# Designing a minibinder against the ferric uptake regulator

Ferric uptake regulator, the target: MTETSWHEQLRARGYRVTPQRQLVLEAVKAAEHATPEEICARVRETARGVNISTVYRTLELLEELGMVTHTHLGHGAPTYHLAADSDHVHLVCHECGEINEARPEVVQEFVTKLDEELGFAIDVHHLTVFGRCRNCR

Starting minibinder: MIDYEDLTDEERDELYVIVVKLQNRMERILYELMESGIMSPREARRIMERFERPFKRVKRKLDRD

Structure prediction before any mutation:
């Protein structure tokens, strides 16, 4: 997936890439994993006057569009990253509630089998699997 | 009840961030309750789902556009 593909995805869905939205997108891409405050600091290297609320509003929009997602990696603020950089299946521990992400290859045989036997096309980017994590098994 | 049409843009921005932070804190607390065994995953999901639409509605009303 080349650098231009996510810009094309946004435009294909009828949204405009405003200067502030582009700065936030670039900051998320550059940070790989960052809190809204860390993203805001990166954006402010280019646009010193950006309000943190603009960062929050933009992240909400980007997440609604499926371009970014957030993860609770501990007790602090959630971190955001590009959804495309972490192709993922959500693994939810029903004992502790920890959410981990796994690459889609982990479930590829399952996805293929459902498609072949039942004609069901799983959306792996929204697949959630419940179980017990390493710490709770 | 707040009349959202009377809020300034600055007030809308401040409240938006507060609402997002509140939603994030609620999610984290629910995960901690599940981790401790106090709350089942099913119960936590029901609470998150019950509040998803209200939070979305409030955030939309705080939109400046």
């Amino acid at each position: 997936m080349t650098e231009t593909s996510w810009h094309e995805q946004l435009r294909a869905r009828g949204y405009r890439v405003t200067p502030q939205r582009q700065l936030v997108l670039e900051a998320v891409k550059a940070a790989e994993h960052a809190t809204p405050e860390e993203i805001c600091a990166r954006v402010r290297e280019t646009a010193r006057g950006v309000n943190i609320s603009t960062v929050y509003r933009t992240l909400e929009l980007l997440e609604e569009l499926g371009m970014v997602t957030h993860t609770h990696l501990g007790h602090g603020a959630p971190t955001y990253h590009l959804a495309a950089d972490s192709d993922h299946v959500h693994l939810v521990c029903h004992e502790c509630g920890e959410i981990n992400e796994a690459r889609p290859e982990v479930v590829q045989e399952f996805v293929t089998k459902l498609d072949e036997e039942l004609g069901f096309a799983i959306d792996v980017h929204h697949l959630t699997v419940f179980g017990r994590c390493r710490n709770c098994r | 009840m707040i009349d959202y049409e009377d809020l300034t843009d600055e007030e809308r921005d401040e409240l938006y961030v507060i609402v997002v932070k509140l939603q994030n804190r609620m999610e984290r607390i629910l995960y901690e309750l599940m981790e401790s065994g106090i709350m089942s995953p099913r119960e936590a999901r029901r609470i998150m789902e019950r509040f998803e639409r209200p939070f979305k509605r409030v955030k939309r009303k705080l939109d400046r556009d």

All structures and effects on binding described here are computed, not measured.

## Y16D, R28I, Y31L and E35Q

Binder Y16 rests against target Y56 and R57, R28 hydrogen-bonds to the backbone of target H75, Y31 meets target H72, and E35 grazes target G97. What happens when all four change?

Predicted binding is far weaker, and the starting design remains the baseline, the best so far. No reliable bound arrangement emerges, and no single mutation can be blamed.

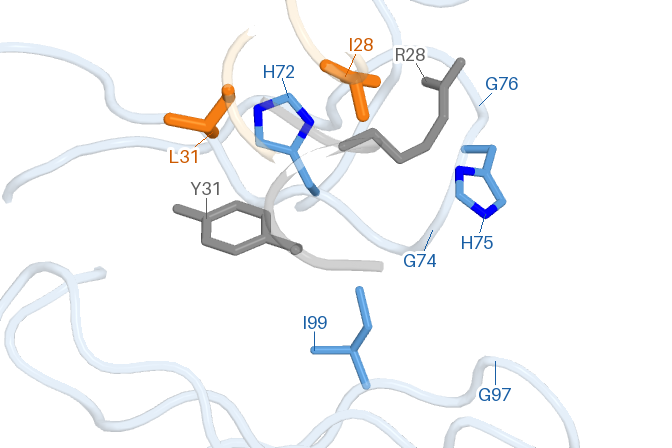
R28I and Y31L near target H72 and H75, with old side chains gray, new ones orange and target residues blue. These views use one predicted model apiece and draw its polar contacts as dashes; the text counts only contacts that most of the models share.

## R45H

R45, on the binder's second helix, makes no lasting target contact. Does histidine here matter?

Predicted affinity decreases, so arginine stays. The variant cannot be placed with confidence, and the contacts do not explain why.

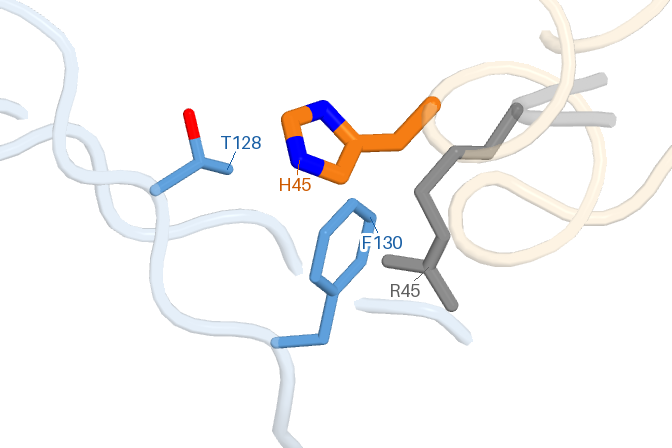
R45H with target T128 and F130.

## R45Q

How does neutral glutamine fare at the same noncontacting position?

The variant is predicted to bind more weakly and is dropped. Its placement is also uncertain, with no lost R45 contact to explain it.

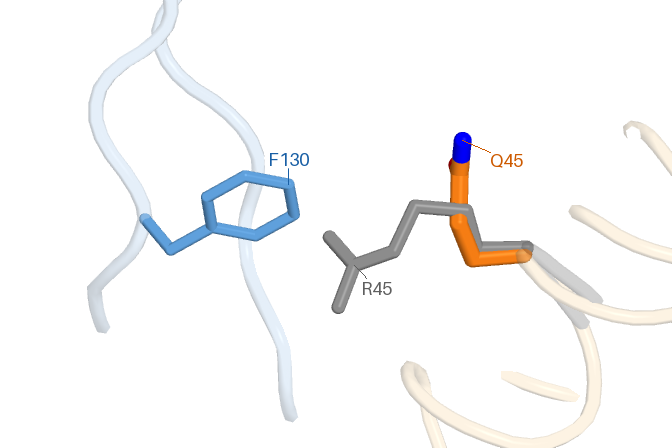
R45Q, overlaid on the baseline pose, with target F130.

## Y16F

Y16, on the binder's first helix, lies against target Y56 and R57. What does removing its hydroxyl do?

Predicted binding is stronger, and Y16F joins the baseline. The ring keeps both contacts and adds target E60. Phenylalanine may fit against the carbon-rich parts of these side chains without the cost of burying a polar group.

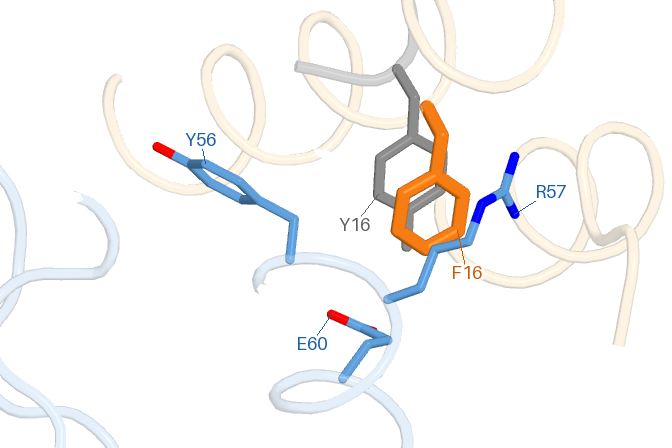
Y16F beside target Y56, R57 and E60.

## R12K

Binder R12, in the first helix, makes a backbone hydrogen bond to target R57. Does lysine change anything?

Predicted affinity is about the same, and the baseline keeps arginine. The bond persists, as expected for a backbone contact.

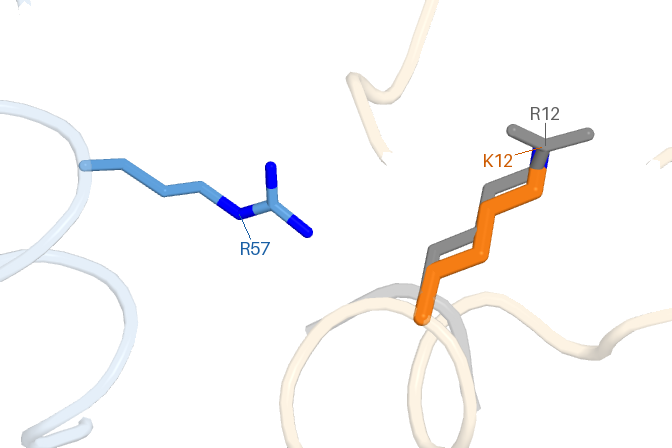
R12K beside target R57.

## D65P

The binder's last residue, D65, forms a salt bridge with target R21. What follows if it becomes proline?

Predicted binding hardly changes, so D65 stays. Proline lies against target Y15, which also gains a hydrogen bond from binder D63, while binder K56 loses its salt bridge to target E64. The gains and losses may cancel.

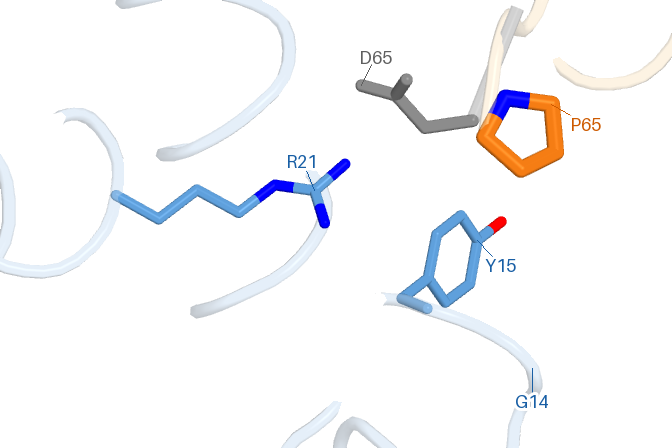
D65P near target Y15 and R21.

## N24Y

N24, in the binder's first helix, touches target P78. How does a much larger tyrosine fare?

The variant is predicted to bind more tightly and becomes the baseline. Y24 contacts target Y56, H70, P78 and Y80, and hydrogen-bonds to Y80. Filling this largely aromatic patch apparently outweighs losing two links, from binder E32 to target H75 and from binder K56 to target E64.

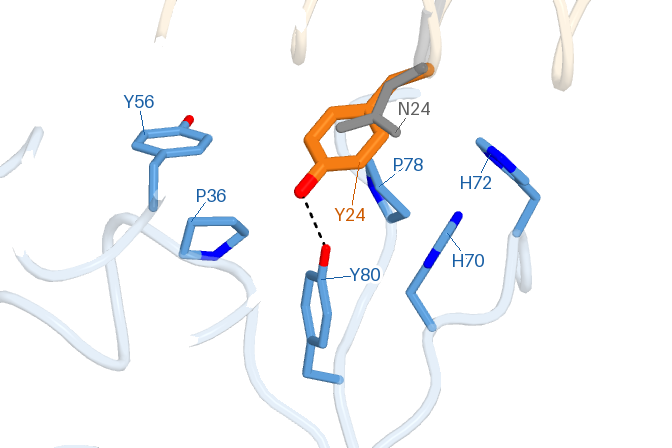
N24Y among target Y56, H70, P78 and Y80.

## K21R

Binder K21, in the first helix, now only brushes target E37 and Y56. What does arginine do here?

Predicted affinity is essentially unchanged, and lysine is retained. Arginine forms a salt bridge with target E37 and both touches and hydrogen-bonds to target Y56. The cost of removing water from these groups may offset the new contacts.

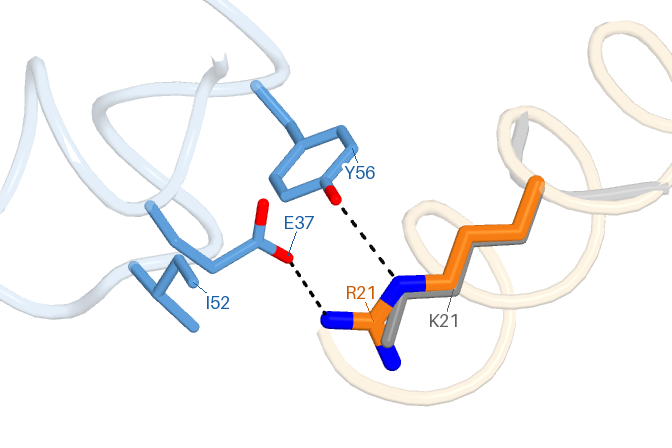
K21R beside target E37 and Y56.

## D13S, F16I, Y31F and K56E

Binder D13 bonds to target S53 and R57, and F16 contacts target Y56, R57 and E60. Binder Y31 meets target H72, while K56 grazes target E64. What comes of replacing them together?

Predicted affinity decreases sharply, and the baseline stands. No dependable complex emerges. Disturbing two partners of target R57 is a plausible cause, though the mutations are not separated.

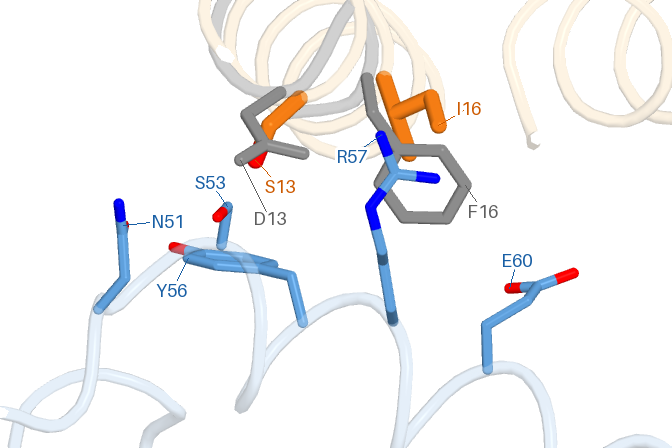
D13S and F16I, overlaid on the baseline pose, near target S53, Y56 and R57.

## Y24D, R28S, Y31R and R60M

Binder Y24 fills the aromatic patch, R28 bonds to target H75, Y31 touches target H72, and R60 has no regular partner. How does this combination fare?

Predicted binding is much weaker, so none is kept. Binder D24 touches only target P78, S28 loses target H75, and M60 stays unengaged. Binder R31 hydrogen-bonds to target H72, but binder E27 lets go of it. The emptied patch probably contributes, and a restored salt bridge from binder K56 to target E64 does not compensate.

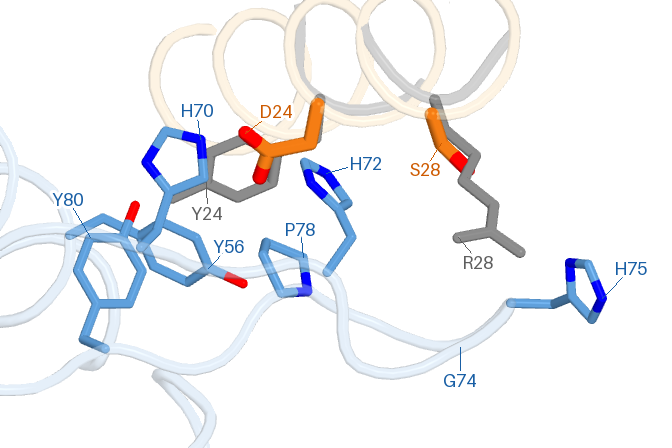
Y24D and R28S near target H72, H75, P78 and Y80.

## L62Y

L62, at the end of the binder's second helix, hydrogen-bonds through its backbone to target R57. What is the effect of tyrosine?

The variant is predicted to bind far more weakly, so leucine stays. Y62 bonds to target S53 and presses against target R57, which loses its links to binder R12 and D13. The ring seems to disrupt a more valuable polar network.

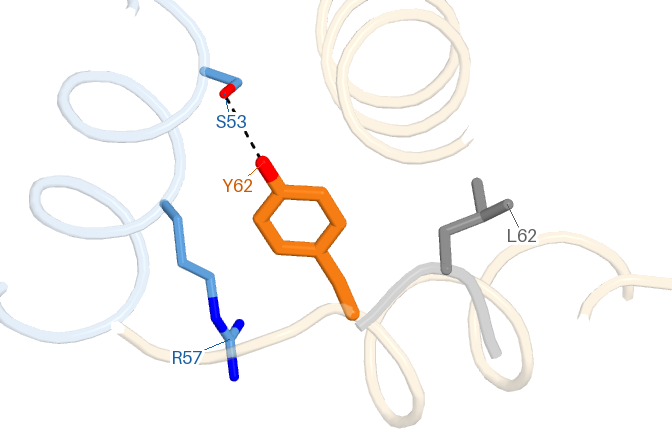
L62Y beside target S53 and R57.

## Y31S, K59Q, R60F and L62Y

Binder Y31 touches target H72, K59 forms a salt bridge with target E60, R60 lacks a lasting partner, and L62 bonds to target R57. What happens when L62Y has this company?

Predicted affinity decreases greatly, leaving the baseline unchanged. Binder S31, Q59 and Y62 hold no consistent contacts, and F60 merely skims target Y15. Several losses may contribute.

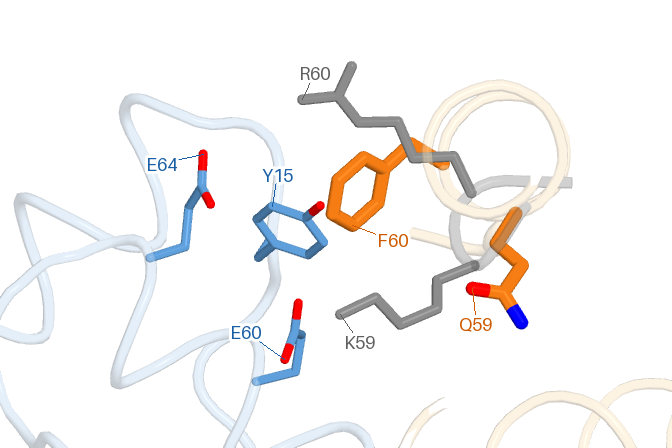
K59Q and R60F near target Y15, E60 and E64.

## D13I

D13, in the binder's first helix, hydrogen-bonds to target S53 and forms a salt bridge with target R57. What if it becomes nonpolar isoleucine?

Predicted binding is far weaker, and aspartate stays. The bound arrangement is uncertain, but isoleucine's side chain can form neither bond, which suggests that the carboxylate is an anchor.

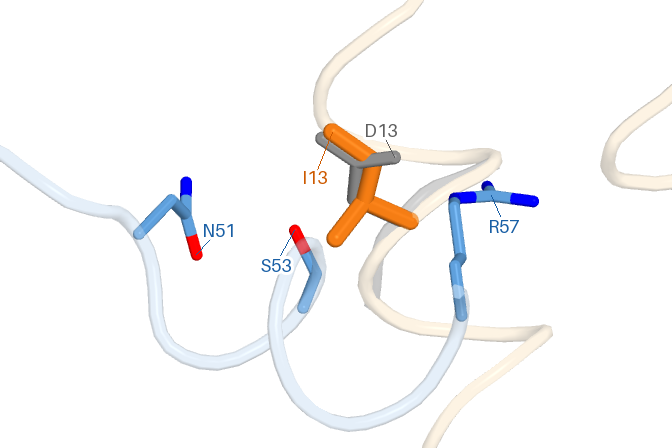
D13I, overlaid on the baseline pose, near target S53 and R57.

## F16D

Binder F16 lies against target Y56, R57 and E60. How does a small acidic residue fare there?

Predicted affinity decreases steeply, so F16 remains. No trustworthy placement emerges. Aspartate could in principle pair with target R57, but it probably sacrifices the ring's packing and may repel target E60.

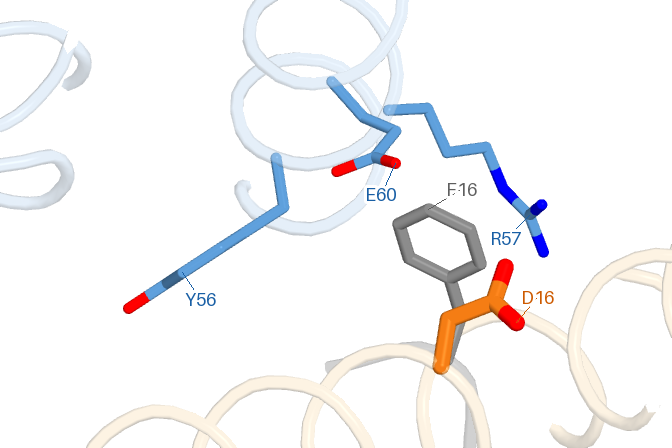
F16D, overlaid on the baseline pose, near target Y56, R57 and E60.

## M1G, V20M, M26I and Y31L

In the binder's first helix, V20 touches target Y56 and Y31 touches target H72. Binder M1 and M26 have no persistent target contacts. What do these four mutations do together?

Predicted affinity increases, and all four enter the baseline. Binder M20 keeps target Y56 and reaches target E60, L31 still meets target H72, and G1 and I26 remain outside the interface. Methionine's longer, flexible side chain may explain the gain, but no trial isolates it.

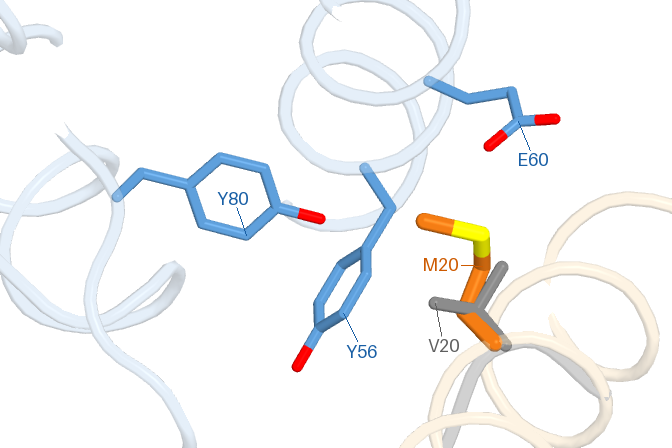
V20M near target Y56, E60 and Y80, with the previous binder overlaid on the new pose.

## D63N

D63, in the binder's tail, now forms a salt bridge with target R57. Does removing its charge matter?

Predicted binding stays about level, and D63 is kept. Asparagine only grazes target R57, so this salt bridge appears dispensable.

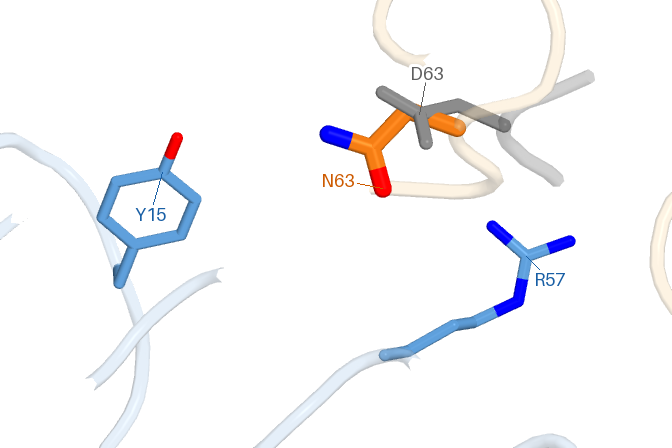
D63N near target Y15 and R57.

## R45D

Binder R45 still has no lasting target contact. What does reversing its charge do?

Predicted binding is weaker, and the mutation is dropped. Aspartate finds no regular partner either, so contacts leave this unexplained. Since all three replacements lower predicted affinity, arginine may support the binder's fold or charge balance.

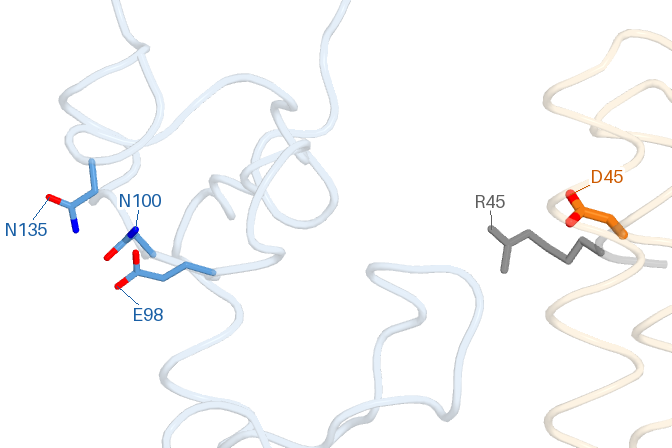
R45D with target E98, N100 and N135.

## The resulting design

The best design carries M1G, Y16F, V20M, N24Y, M26I and Y31L. It is predicted to bind far more tightly than the start, with a confidently modelled interface.

Final sequence: GIDYEDLTDEERDELFVIVMKLQYRIERILLELMESGIMSPREARRIMERFERPFKRVKRKLDRD

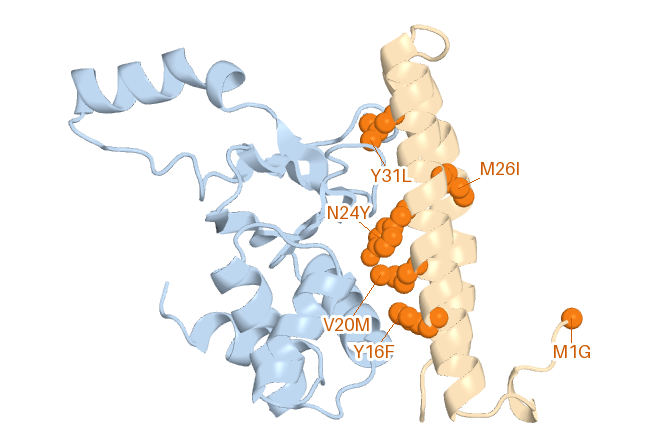
The final complex, with the target pale blue, the binder pale orange and mutated side chains as orange spheres.

## What this target wants from a binder

The predictions favor a nonpolar stripe along the binder's first helix, where F16, V17, M20 and Y24 all meet target Y56. Phenylalanine at 16 and tyrosine at 24, which also bonds to target Y80, have the clearest support. Methionine at 20 is supported only as part of a group.

Polar contacts flank this stripe. At one end, the predictions favor aspartate at binder position 13, facing target S53 and R57. At the other, binder E27 bonds to target H70 and H72, R28 bonds to target H75, and leucine or tyrosine at 31 covers target H72. From the second helix, binder K59 pairs with target E60. Positions 27, 28, 31 and 59 are not tested singly.

The predictions argue against isoleucine at binder position 13, aspartate at 16, tyrosine at 62 and replacing R45. An extra salt bridge, as with K21R, need not raise predicted affinity.